# Nanobody mutations against a Colwelliaceae HPt domain

The target is an HPt domain-containing protein from Colwelliaceae.

Target sequence: MALTQHHHIDLTLINGYLEALDIVVIQQMLDLYIQQSELNLTAINSAVVNADQKTWQEQCHKMKGSAASAGLSQVHQKLILLEKSTEDSEIKAQHLHELRLLNQQAVAAFQQWLKEQ

Starting nanobody, numbered sequentially rather than by an antibody scheme: EVQLVESGGGVVQPGGSLRLSCAASGFTFSEYFLYWYRQAAGIERELIASILGGDITYYVDSVKGRFTISRDNSENTMYLQMNSLRAEDTGLYYCTAFEDLAYADEGVPKIYWGQGTLVTVSS

All structures and effects on binding here are computed predictions, not measurements.

## CDR3 and CDR1 against the target helices

With V108P, the binder's predicted hold on the target loosens. V108 in CDR3 rests against target L13, whereas proline finds no lasting partner, and the hydrogen bond from binder S50 to target Q28 also disappears. Losing a hydrophobic contact while constraining the loop is the likely cost. The starting design remains the parent, the best design so far and the base for the next mutation.

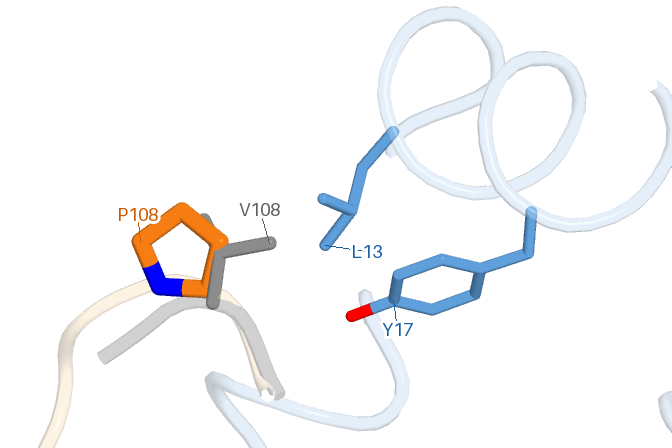
V108P beside target L13 and Y17, with the old side chain gray, the new one orange and target residues blue. Dashes in these pictures mark polar contacts in a single prediction; some don't hold up in repeat predictions, and the text doesn't count them.

Per the prediction, Y35N appears to compromise binding severely. The CDR1 tyrosine lies against target V25, which the shorter asparagine hardly reaches. The pose shifts: binder F33 picks up target M29, but binder F98 leaves target V25, and binder E106 and W113 lose their hydrogen bonds to target H76 and A20. The ring may therefore help seat the whole nanobody.

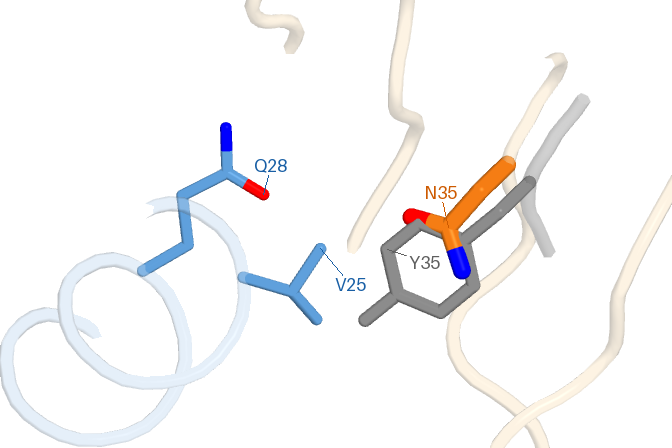
Y35N with target V25 and Q28.

Next comes L101D, and the result is modelled as a far looser binder than the parent. L101 in CDR3 sits among target M29, S69 and A70, while the aspartate design cannot be placed reliably on the target. Burying a charge on this largely nonpolar patch is probably too expensive.

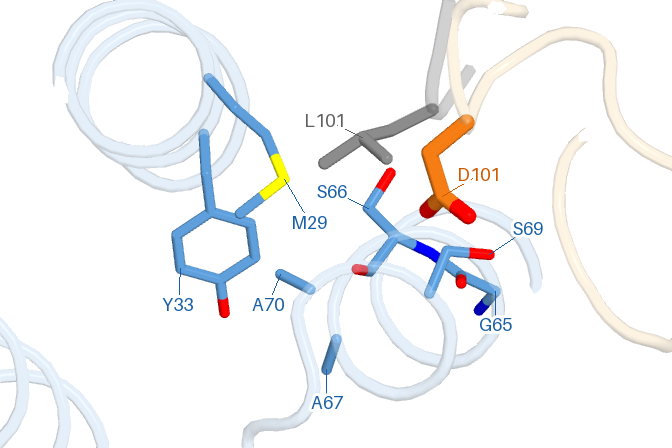
L101D laid onto the parent's pose, with target M29, Y33, S66, S69 and A70.

For predicted binding, P109D is strongly detrimental. The CDR3 proline touches target Y17 and S69, and with aspartate no dependable binding mode emerges. There are no new contacts to interpret, but a carboxylate here would plausibly shed water without gaining a countercharge.

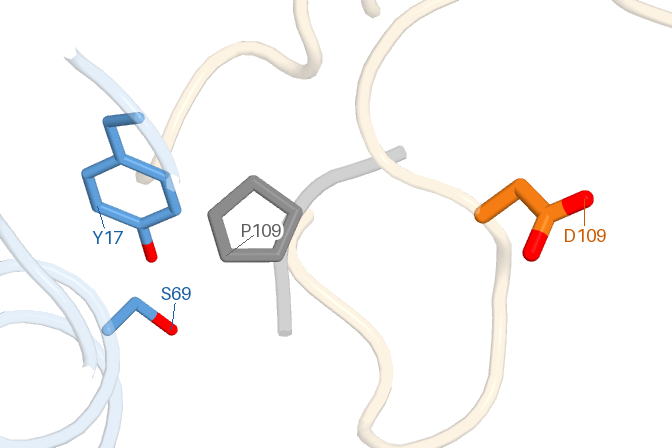
P109D laid onto the parent's pose, with target Y17 and S69.

The binder with L101F is predicted to be a hit comparable to the parent. Phenylalanine keeps target M29 and S69, gives up A70 and reaches L32, Y33 and S66. Elsewhere, binder R45 gains a hydrogen bond to the target A20 backbone, while binder L52 loses target L32. The patch seems to accept a larger hydrophobe without rewarding it, and leucine stays.

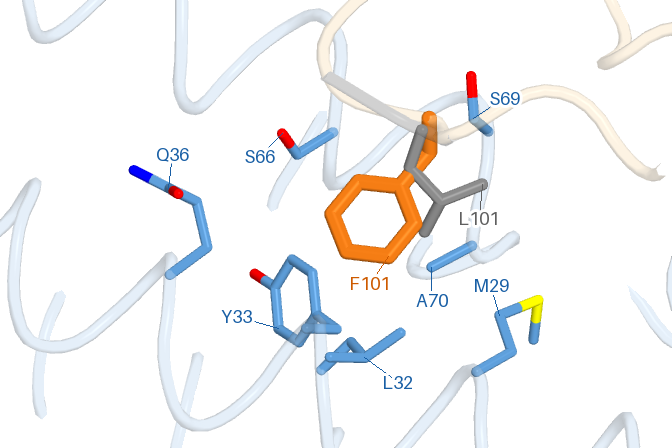
L101F among target M29, L32, Y33, S66, S69 and A70.

A change is made to the binder, P109A, and the computed outcome is a large improvement. Alanine gives up proline's contact with target S69 but stays against target Y17 and adds a hydrogen bond to it through the binder backbone. Its neighbours gain too: binder V108 reaches Y17, and the binder D105 backbone bonds to S69. Framework R45 also bonds to the target A20 backbone.

Replacing proline frees a backbone NH and relaxes the loop, which may let CDR3 settle more closely. Aspartate frees that NH as well, so the side chain apparently also needs to be small or uncharged. P109A is carried forward in the new parent.

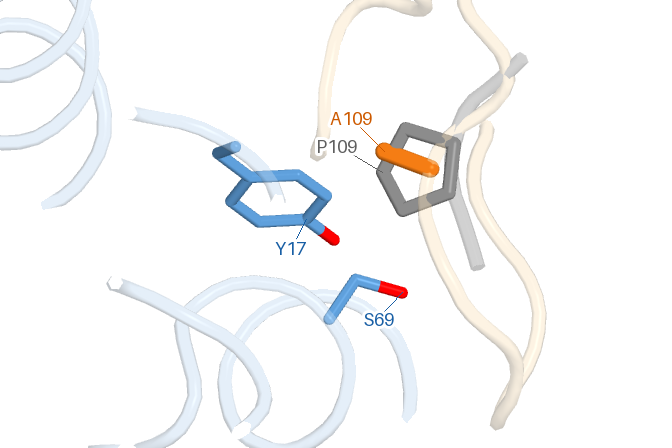
P109A with target Y17 and S69.

## The target face from L21 to Y33

With L52R, the modelled grip on the target weakens. In this parent, the CDR2 leucine leans on target Q28, and arginine trades that contact for target L32. It forms no salt bridge, so it probably adds charge and flexibility for little return.

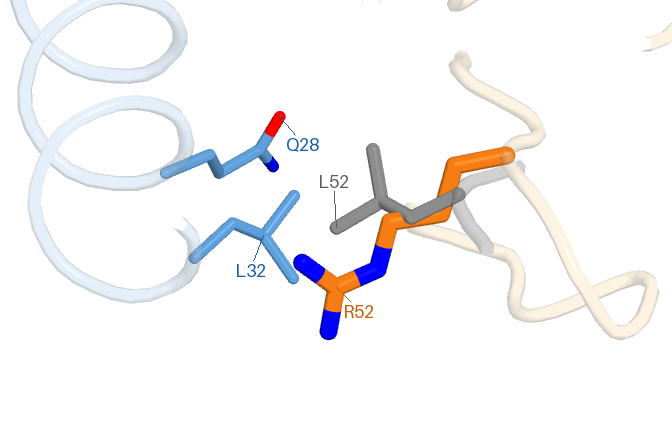
L52R with target Q28 and L32.

Going by the calculation, L101Y appears to impair binding. The parent's leucine contacts target M29, S66, S69 and A70. Tyrosine keeps M29 and S66 and extends to target L32 and Y33, hydrogen bonding to their backbone, but it leaves S69 and A70. Binder E106 also loses its bond to target H76. Since phenylalanine is tolerated, albeit in the earlier parent, the hydroxyl may cost more to accommodate than its bonds repay.

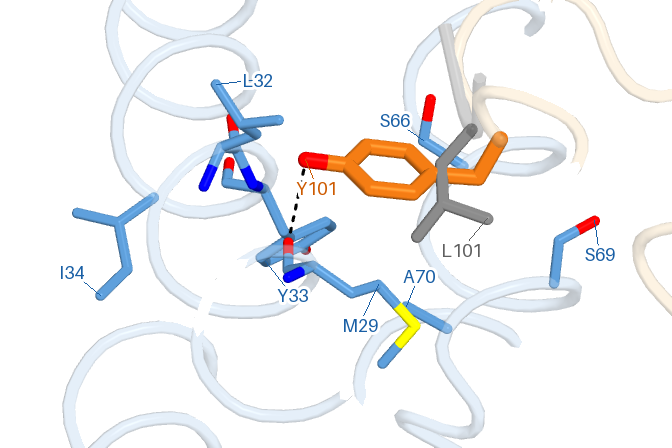
L101Y among target M29, L32, Y33, S66, S69 and A70.

The next design carries F98Y and is expected to bind far more loosely than the parent. F98 in CDR3 nestles among target Y17, L21, V25 and M29, and adding just a hydroxyl leaves no trustworthy pose. This hydrophobic cluster likely offers neither room nor a partner for a polar tip.

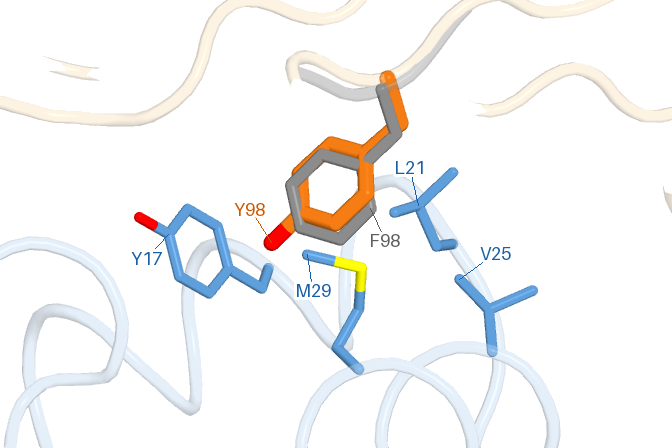
F98Y with target Y17, L21, V25 and M29.

For modelled binding, Y35W is highly detrimental. The parent's tyrosine contacts target V25, whereas the tryptophan design has no reliable placement. Taken with the asparagine result, this suggests a close size requirement, with one replacement too short and the other too bulky.

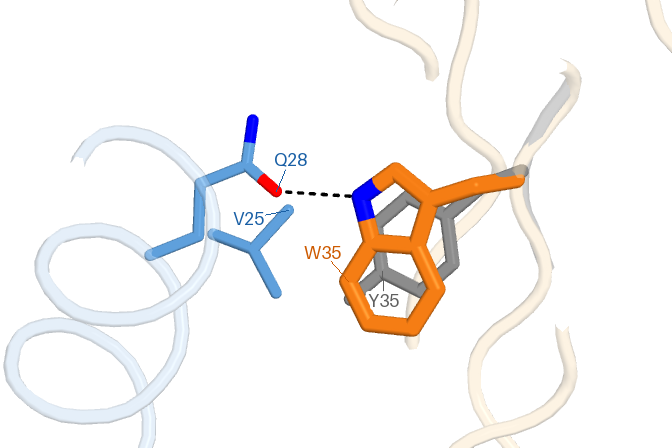
Y35W with target V25 and Q28.

The binder with L101H is a weaker predicted hit than the parent. Histidine retains target M29, S69 and A70 and makes a backbone hydrogen bond with target S66. Binder W113 gains target L21, but the bond from binder E106 to target H76 is lost again. The footprint changes little, so the ring's polarity is a plausible cause, as it is with aspartate and tyrosine.

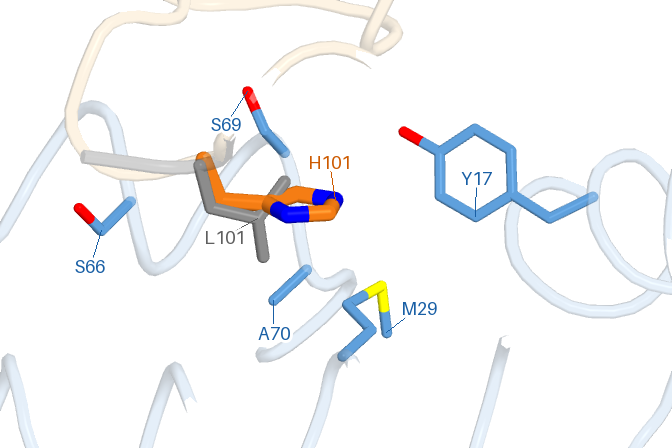
L101H among target Y17, M29, S66, S69 and A70.

The binder receives T96L, and predicted binding declines. Threonine at the base of CDR3 only grazes target L21, while leucine makes full contact. However, framework R45 loses its bond to the target A20 backbone, and framework L47 loses target D22. The extra bulk may fill one gap at the expense of the neighbouring fit.

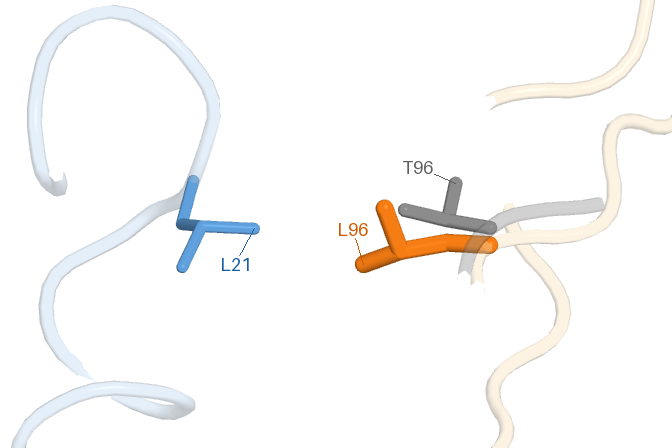
T96L with target L21.

## The CDR3 tip and the target from K64 to H76

With E106W, the binder's computed hold slackens. Glutamate lies against target K64, A68 and H76, forming a salt bridge with K64 and a hydrogen bond to H76. Tryptophan makes no persistent contact, which suggests that a large surface cannot replace this polar pairing.

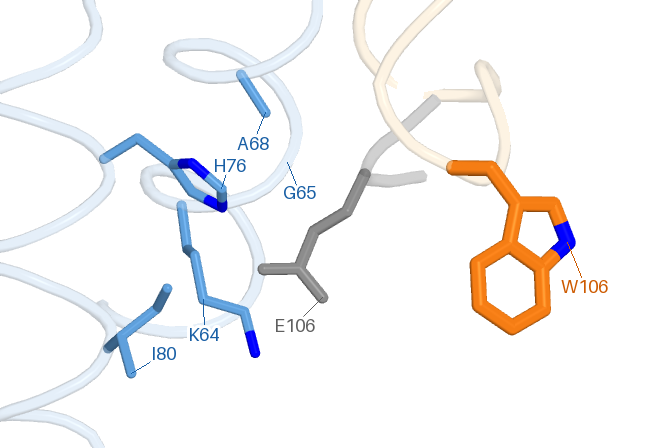
E106W with target K64, G65, A68, H76 and I80.

According to the prediction, E106L appears to compromise binding. Leucine keeps none of glutamate's contacts. The backbone bonds from binder D105 and G107 to target S69 also go, as does the contact of binder V108 with target Y17. A new backbone bond from binder A104 to S69 and a contact between binder L101 and target Y33 do not compensate. Both hydrophobic replacements point to a preference for the carboxylate.

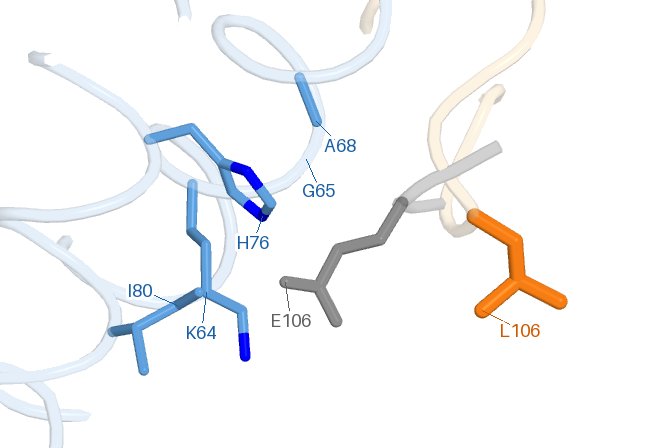
E106L with target K64, G65, A68, H76 and I80.

The mutation under evaluation is A104Q, and it gives a looser predicted binder than the parent. The CDR3 alanine just brushes target G65 and S69. Glutamine presses against S69, but binder D105 loses its backbone bond to that serine, and binder E106 loses target A68 and its bond to target H76. The longer side chain probably nudges the loop out of place.

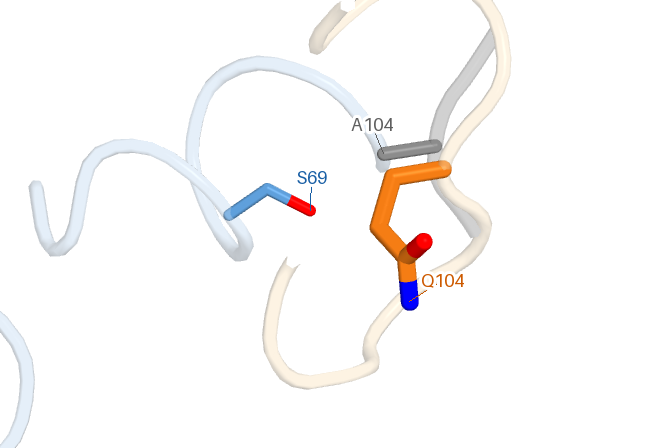
A104Q with target S69.

## CDR1 beside target L32

For predicted binding, F33W is beneficial. The CDR1 phenylalanine touches target L32, while tryptophan spans both L32 and M29, and binder L101 additionally reaches target Y33. The broader ring seems to cover more of the hydrophobic face that CDR3 already uses, without displacing other contacts. F33W is kept.

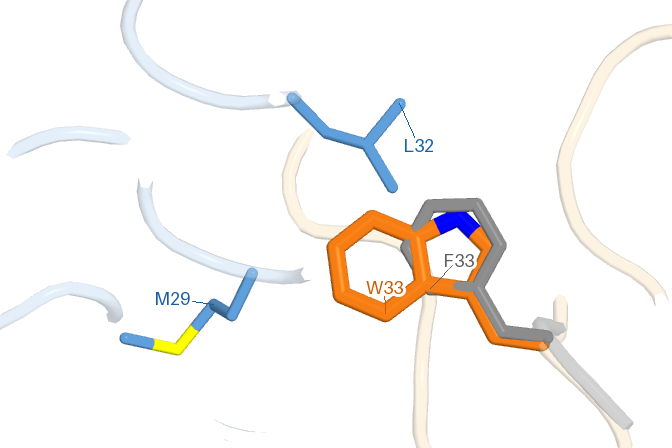
F33W with target M29 and L32.

## The whole interface

The best design overall is F33W/P109A, which is predicted to bind far better than the starting nanobody and has a confidently modelled interface.

Final sequence: EVQLVESGGGVVQPGGSLRLSCAASGFTFSEYWLYWYRQAAGIERELIASILGGDITYYVDSVKGRFTISRDNSENTMYLQMNSLRAEDTGLYYCTAFEDLAYADEGVAKIYWGQGTLVTVSS

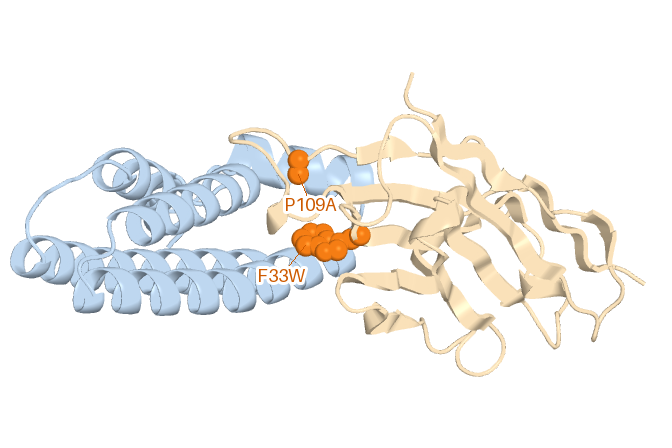
The final complex, with the target pale blue, the binder pale orange and the F33W/P109A side chains as orange spheres.

The predictions favor well-fitted hydrophobic cover over target Y17, L21, V25, M29 and L32. On the binder, that means a broad aromatic at 33, tyrosine at 35, phenylalanine at 98, leucine at 52 and a nonpolar residue at 101, where leucine and phenylalanine perform about equally.

They also favor a CDR3 whose backbone can bond to target Y17 and S69, with alanine at binder positions 104 and 109, valine at 108, and glutamate at 106 to pair with target K64 and H76. Binder Y37, R45, S50 and W113 add hydrogen bonds along target E19 to Q28, though no mutation tests them directly.

The changes to avoid are charges or polar groups on the hydrophobic face, a very different size at binder position 35, extra bulk at 96 or 104, proline at 108 or 109, and hydrophobes at 106. A new local contact is not enough in these predictions, particularly when it comes at the price of existing hydrogen bonds.